The target is NifZ from Magnetospirillum gryphiswaldense: MVEAEASELYGPPAFEPGEKVHSIREIRNDGTYPGLAMGEFLIHRGDVGYVKSVGTYLNRFYVYAIDFVDRGMLVGMRTHEIESLEQPQ

The starting binder is a nanobody: QVQLVESGGGLVQAGGSLRLSCAASGSVSRIESMGWYRQAPGKERELVAAINLIIGPTYYADSVKGRFTISRDNAKNTVYLQMNSLKPEDTAVYYCAAALIDEPDLYWGQGTQVTVSS

Here is the predicted structure of the unmutated complex.
């Protein structure tokens, strides 16, 4: 039996709309973004963006619509793929 | 409340393709997200792909990235799962699911069988 992945919705979102974030992952096009070649970078580590909105995938995971302004792209990111640039560490 | 009707399953040889459809009816304006789970015999149901219909982005399980594509037709309140390069391990009953705004429980379709022969 394969264990199901745990839901994130037992708590509030980690980031709020308008929050400045940066990517902590490199993301490549896996064929789902038209207009770019397979394997082309969508997002580089350190790219800066702003949370436009927060939603879910099937009430299981939070998804953050991140506006990566320098790339002109809106990319859905998971919690562990971004980090706040506004919160003290 | 919503009703979900799947179609497009069947038998296909490995390497082949199928397209599943899930038509939603009822309170469709309240749907935030739709997607596909699958369950093989003796295994737990697993999330395969999802789309957030309000925000727009898509999610794929690692096992299907690059092979499966979820898409939508808002005029028909329908989502599709295009399954390419099918493998025998993709054999399962595929279930459409929908999440409505402010509702914790998912709505489910009846399921459609996909069988991939070698």
């Amino acid at each position: 039996m394969v264990e199901a992945e745990a839901s994130e919705l037992y708590g509030p979102p980690a980031f709020e709309p308008g929050e400045k974030v940066h990517s902590i992952r490199e993301i490549r096009n896996d064929g789902t973004y038209p207009g770019l070649a397979m394997g082309e970078f969508l997002i580089h580590r350190g790219d800066v963006g702003y949370v436009k909105s927060v939603g879910t995938y099937l009430n299981r995971f939070y998804v953050y619509a991140i506006d990566f302004v320098d790339r002109g792209m809106l990319v859905g990111m998971r919690t562990h793929e971004i980090e706040s640039l506004e919160q003290p560490q | 409340q919503v009703q979900l009707v799947e179609s497009g399953g069947g038998l296909v040889q490995a390497g082949g393709s199928l397209r599943l459809s899930c038509a939603a009816s009822g309170s469709v304006s309240r749907i935030e997200s739709m997607g596909w789970y699958r369950q093989a015999p003796g295994k737990e149901r697993e999330l395969v792909a999802a789309i957030n219909l309000i925000i727009g982005p898509t999610y794929y399980a690692d096992s299907v990235k690059g092979r499966f594509t979820i898409s939508r037709d808002n005029a028909k309140n329908t989502v599709y799962l295009q399954m390419n390069s099918l493998k025998p391990e993709d054999t399962a009953v595929y279930y459409c699911a929908a999440a409505l705004i402010d509702e914790p429980d998912l709505y489910w379709g009846q399921g459609t069988q996909v069988t991939v022969s070698s």

The site lies on a set of NifZ strands and their adjoining loops. Target Y57 and L58 sit at its center, with T56, N59 and F61 beside them and a largely nonpolar patch at V63, A65 and G76. The nanobody meets this surface with all three CDR loops and with framework residues Y37 and L47. Its residues are numbered sequentially, without an antibody numbering scheme.

Every structure and binding effect here comes from evaluating computer models of the interface, and none is measured. Each variant is made from the working design, the best so far, and compared with it.

## Variant 1: G35S

With G35S in CDR1, predicted affinity falls sharply. Binder G35 only grazes target L58, and with serine there the model cannot place the nanobody reliably. Glycine may leave room that even a small polar side chain would crowd. The working design keeps G35.

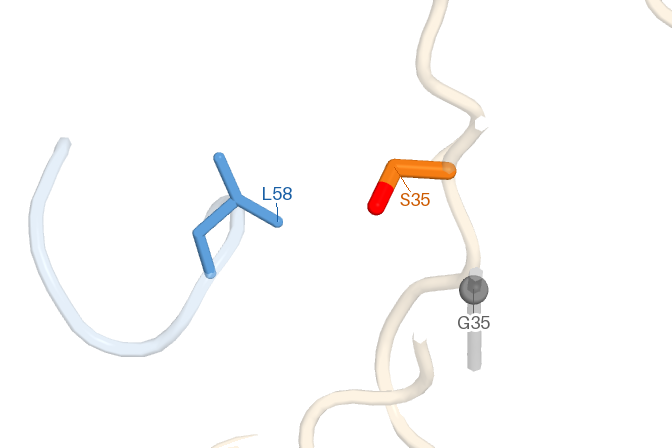
G35S near target L58, with the old side chain in gray, the new one in orange and target residues in blue. Dashes in these pictures mark polar contacts in a single prediction; only those that persist from model to model count as bonds in the text.

## Variant 2: P57F

P57F in CDR2 increases predicted affinity. The proline rests against target V63 and G76. Phenylalanine keeps those contacts and also reaches target Y57, A65, L74 and V75, although binder I55 loses touch with A65. The larger ring probably covers nonpolar surface that proline leaves exposed. This variant becomes the working design.

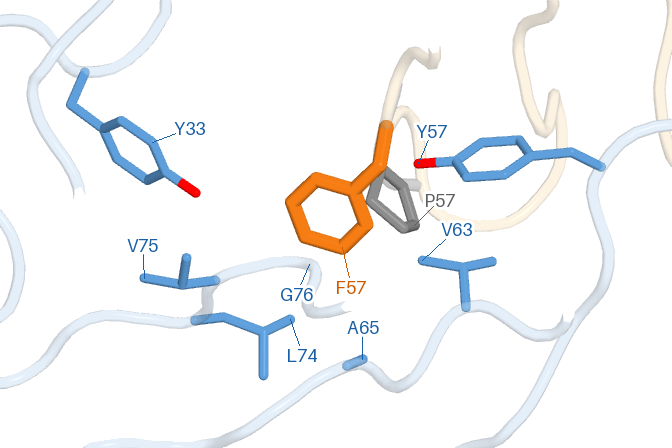
P57F with target Y57, V63, A65, L74, V75 and G76.

## Variant 3: Y59V

Changing CDR2 by Y59V makes the nanobody much less likely to bind, by the model. In the working design, binder Y59 lies against target Y57 and F61 and hydrogen-bonds to target E5. Valine keeps only the Y57 contact, and binder S33 and A97 also lose their packing against target L58. Valine seems too short to span the two target rings. Y59 stays.

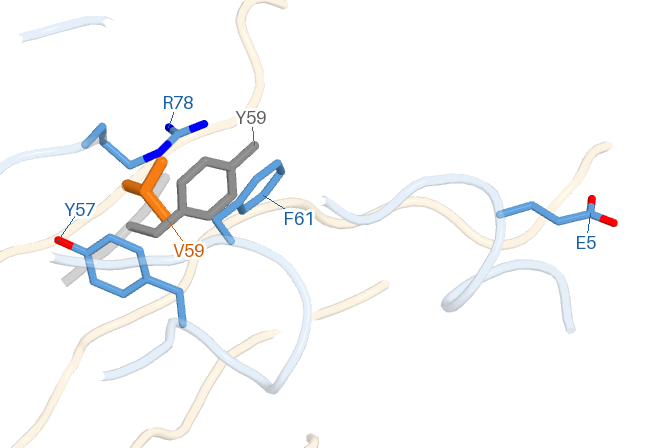
Y59V with target E5, Y57, F61 and R78.

## Variant 4: A50W and F57Y

When A50W and F57Y are combined in CDR2, predicted affinity is far lower. No dependable complex emerges, so there are no new contacts to inspect. Binder A50 sits against target Y57 and L58, where tryptophan may not fit, while tyrosine brings a hydroxyl to the nonpolar patch under binder F57. Either could be responsible, and neither is kept.

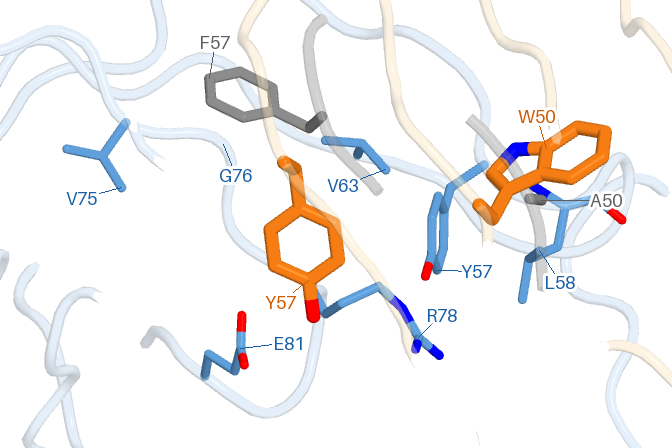
A50W and F57Y with target Y57, L58, V63, V75 and G76.

## Variant 5: N52P

N52P, also in CDR2, brings a large decrease in predicted affinity. Binder N52 hydrogen-bonds to the backbone of target T56 and leans on target Y57. Proline touches Y57 and V63 but cannot donate that bond. Binder E32 gains a hydrogen bond to T56, yet binder F57 loses target Y57 and V63, and binder S33 loses Y57. Asparagine plausibly helps seat the surrounding residues, and it stays.

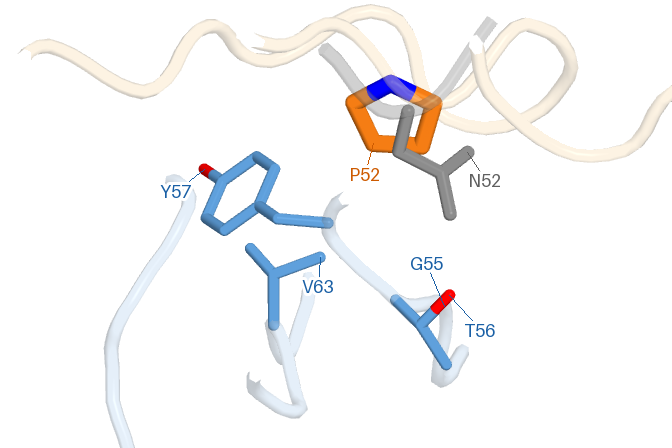
N52P with target G55, T56, Y57 and V63.

## Variant 6: A50I and F57S

Predicted affinity falls steeply with A50I and F57S. The model finds no trustworthy arrangement for the two proteins. Isoleucine adds bulk against target Y57 and L58, and serine removes the ring that covers target V63, L74 and V75. Crowding and lost burial are both reasonable explanations, and this pair cannot separate them. Both changes are dropped.

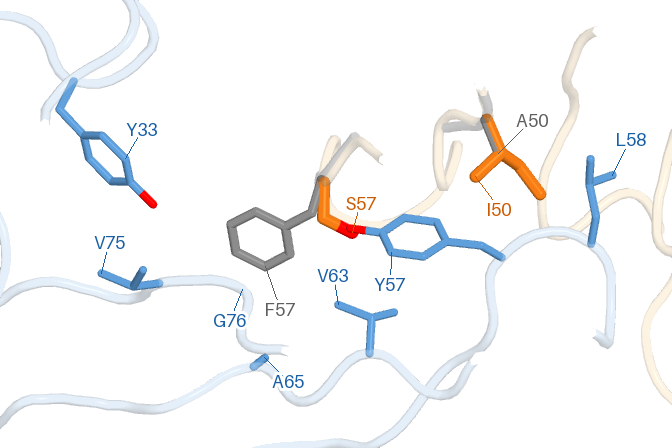
A50I and F57S, laid onto the earlier design's pose, with target Y57, L58, V63, V75 and G76.

## Variant 7: S33P and P104F

The variant with S33P in CDR1 and P104F in CDR3 is far less likely to bind, by the model. Its position on the target is uncertain. In the working design, binder S33 touches target Y57 and L58 and hydrogen-bonds to the L58 backbone, while binder P104 bonds to target N59 through its own backbone. Proline at 33 can donate no hydrogen bond, which makes it a suspect, though P104F may contribute. Neither is retained.

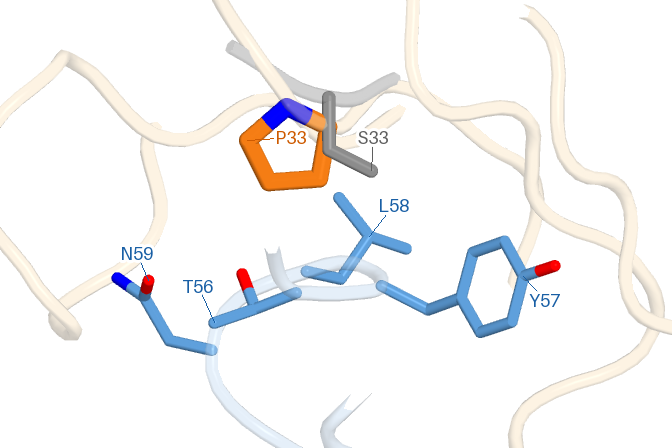
S33P, laid onto the earlier design's pose, with target T56, Y57, L58 and N59.

## Variant 8: P104L

P104L alone leaves predicted affinity about the same. Leucine makes the same backbone hydrogen bond to target N59 as proline and adds no other contact. A bond made by the main chain can often survive a side-chain swap, which likely explains the tolerance. The working design keeps P104.

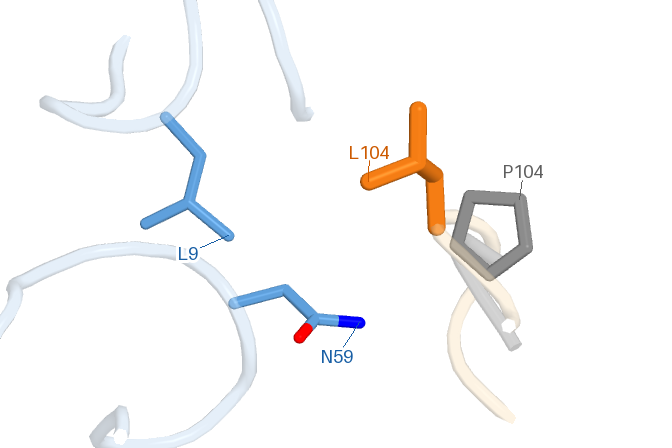
P104L with target L9 and N59.

## Variant 9: G35N

With G35N, predicted affinity is much lower. As with serine, the light contact between binder G35 and target L58 gives way to a complex the model cannot settle. Both results suggest little room for a polar side chain beside that leucine, so even a faint contact can mark a sensitive position. Glycine remains.

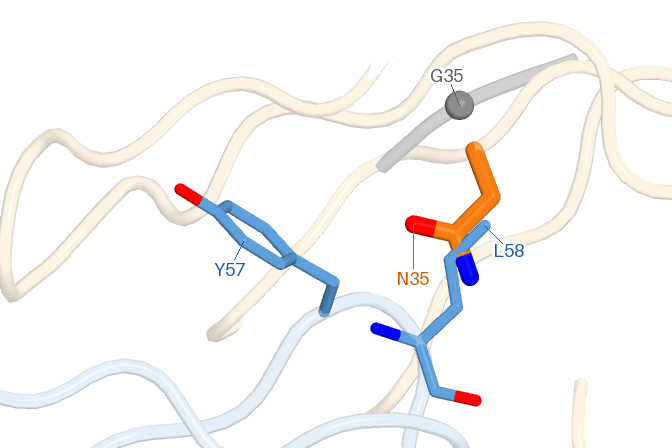
G35N, laid onto the earlier design's pose, with target Y57 and L58.

## Variant 10: T58F

Predicted affinity holds roughly steady with T58F in CDR2. Threonine and phenylalanine both hydrogen-bond to target Y57 through the binder backbone, and the ring finds no additional partner. Extra hydrophobic bulk seems to offer little when it meets no target surface. T58 stays for now.

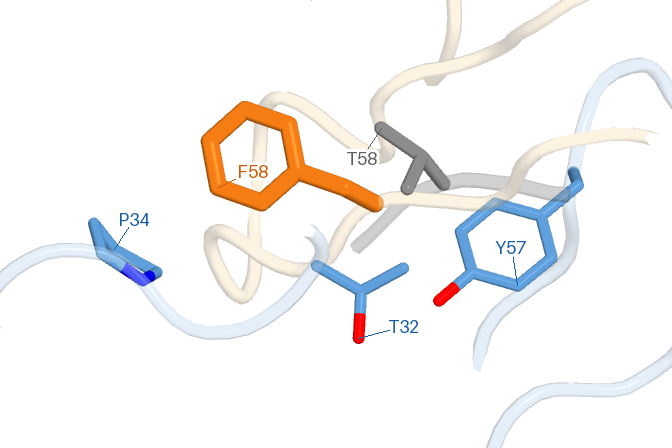
T58F with target T32, P34 and Y57.

## Variant 11: T58N and Y59L

Together, T58N and Y59L raise predicted affinity. Binder N58 preserves the backbone bond to target Y57. Binder L59 gives up tyrosine's hydrogen bond to target E5, but holds target Y57 and F61 and adds V2 and R78. Leucine is longer than valine, which may let it span the two rings.

Elsewhere, binder Y37 gains a hydrogen bond to target R60, and binder E46 meets target E3 despite their shared negative charge. Some packing is lost, including binder F57 against target Y57. The gain belongs to the pair, and both changes enter the working design.

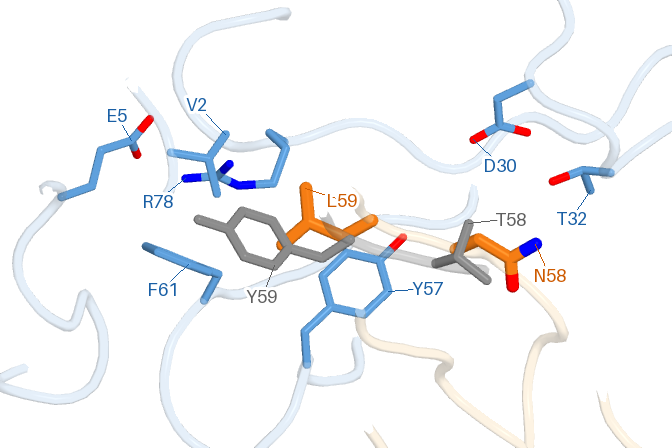
T58N and Y59L with target V2, E5, T32, Y57, F61 and R78.

## Variant 12: N52K

N52K lowers predicted affinity markedly. Lysine still bonds to the backbone of target T56 and touches target Y57, but the nanobody shifts. Binder E32 loses its bond to the T56 backbone, and binder S33 no longer lies against target Y57 and L58. Binder D62 gains a bond to target H80 while nearing the like-charged E81. With the proline result, this suggests that asparagine's compact shape matters along with its hydrogen bond. N52 is retained.

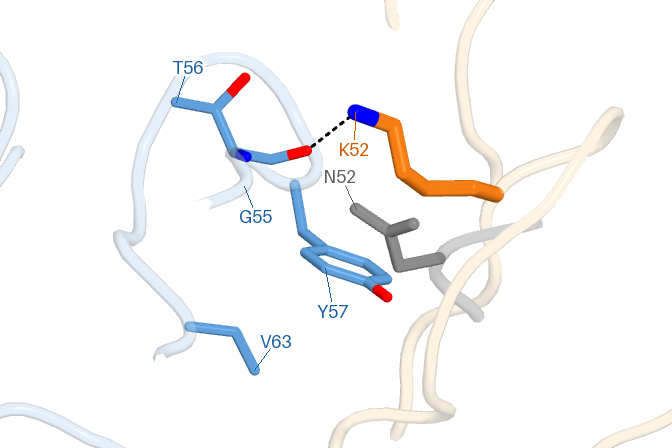
N52K with target G55, T56, Y57 and V63.

## Variant 13: F57W

With F57W, the nanobody is more likely to bind, by the model. Tryptophan keeps target V75 and G76, trades V63, A65 and L74 for target T32, Y33 and L42, and hydrogen-bonds to the G76 backbone. Binder I55 regains target A65, while binder A99 loses target N59. The indole probably suits this spot because it combines a broad nonpolar face with an NH donor, which phenylalanine lacks. W57 joins the working design.

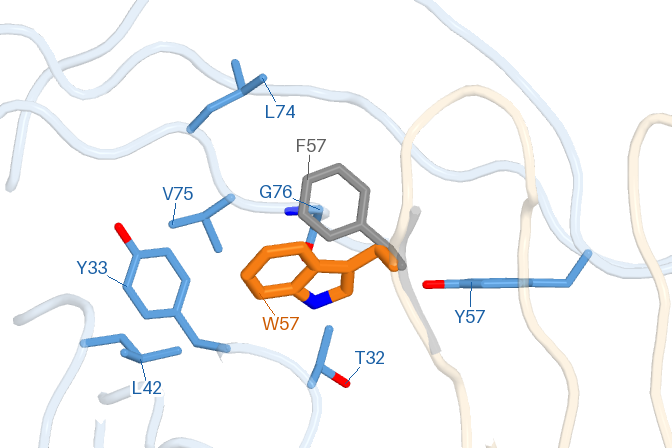
F57W with target T32, Y33, L42, L74, V75 and G76.

## Variant 14: G56A and A97L

Predicted affinity decreases greatly with G56A in CDR2 and A97L in CDR3. Binder G56 brushes target T32, whereas alanine makes no consistent contact. Leucine at 97 skims target L58, just as alanine does. Despite some new contacts from binder W57 and L59, binder E32 loses its bond to target T56 and binder S33 loses its packing against L58. The contacts at the changed positions do not explain so large a loss. Both changes are discarded.

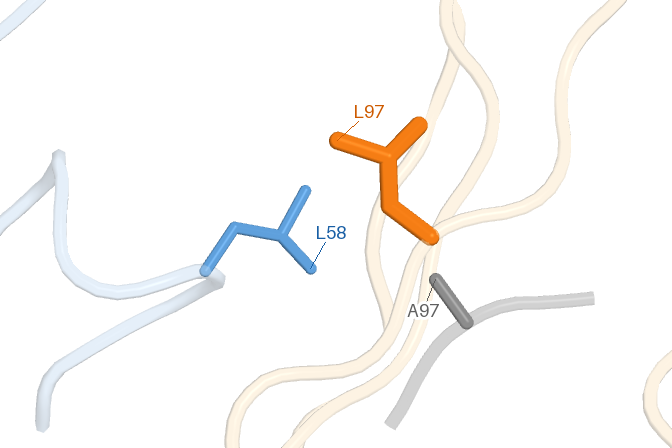
A97L beside target L58.

## Variant 15: L59I and D105T

L59I in CDR2 with D105T in CDR3 gives a far lower predicted affinity. Isoleucine keeps target Y57 but exchanges V2 and F61 for V63 and R78. Position 105 only brushes target N59 with either residue. The nanobody shifts, and although binder W57 gains contacts, binder E32 and Y37 lose their bonds to target T56 and R60. Isoleucine and valine both branch next to the backbone and both lose F61, so that shape may fit poorly, though D105T is not ruled out. The working design is unchanged.

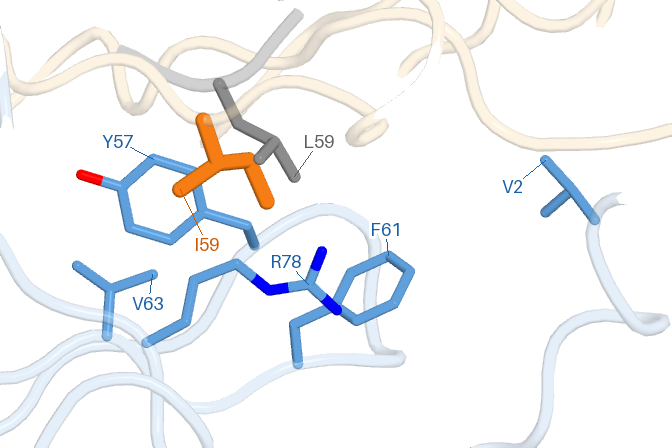
L59I with target V2, Y57, F61, V63 and R78.

## Variant 16: W57I and N58A

On making W57I and N58A, predicted affinity falls a long way. Isoleucine bonds through its backbone to target Y57, but of tryptophan's partners it touches only G76, with no hydrogen bond there. In the working design, binder N58 touches and hydrogen-bonds to target T32, and alanine keeps only its backbone bond to Y57. Binder I55 also loses target V63. Both smaller side chains give up contacts and may share the cost, so W57 and N58 stay.

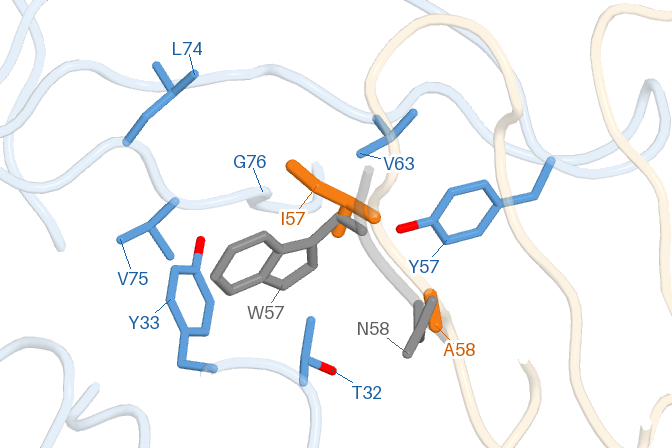
W57I and N58A with target T32, Y33, Y57, V75 and G76.

## Variant 17: S33G and N58V

S33G with N58V makes the nanobody much less likely to bind, by the model. No reliable placement is found. Glycine removes the binder side chain that meets target Y57 and L58, and valine lacks the amide that can bond to target T32. Either loss could matter, and neither change is carried forward.

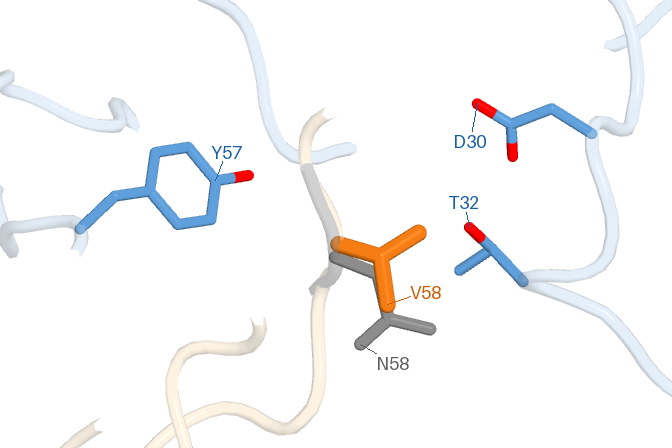
N58V with target D30, T32 and Y57.

## The final design

The best design overall is variant 13, which carries P57W, T58N and Y59L relative to the start: QVQLVESGGGLVQAGGSLRLSCAASGSVSRIESMGWYRQAPGKERELVAAINLIIGWNLYADSVKGRFTISRDNAKNTVYLQMNSLKPEDTAVYYCAAALIDEPDLYWGQGTQVTVSS

Its predicted affinity is far higher than the starting nanobody's, and its interface is modelled with confidence. Beyond the three adjacent CDR2 changes, binder framework residues 61 to 63 meet the target's N-terminus, and binder Y60 touches target D30.

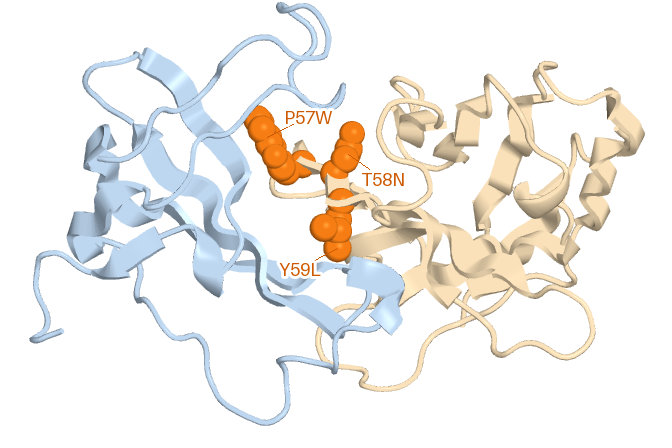
The whole final complex, with the target in pale blue, the binder in pale orange and the side chains that differ from the start as orange spheres.

## What NifZ wants from a binder

The predictions favor a large aromatic residue at binder position 57, with tryptophan the best tried, covering target T32, Y33, L42 and V75 and bonding to the G76 backbone. At 59 they favor a side chain that reaches both target Y57 and F61, as leucine and tyrosine do. The best design pairs leucine with asparagine at 58, which bonds to target T32.

Around target T56, Y57 and L58, the predictions favor the original compact residues: glycine at binder position 35 and asparagine at 52. Binder S33 and A50 also look worth keeping, though each is changed only alongside another position. Phenylalanine at 58 and leucine at 104, where the contacts run through the backbone, are tolerated without benefit.

The modelled results argue against polar side chains at 35, proline or lysine at 52, and valine at 59. Less certainly, they argue against isoleucine at 59, bulk at 50 and smaller residues at 57. Several weaker variants gain contacts while loosening CDR1's hold on target T56 to L58, so the predictions favor extending the interface with that center intact.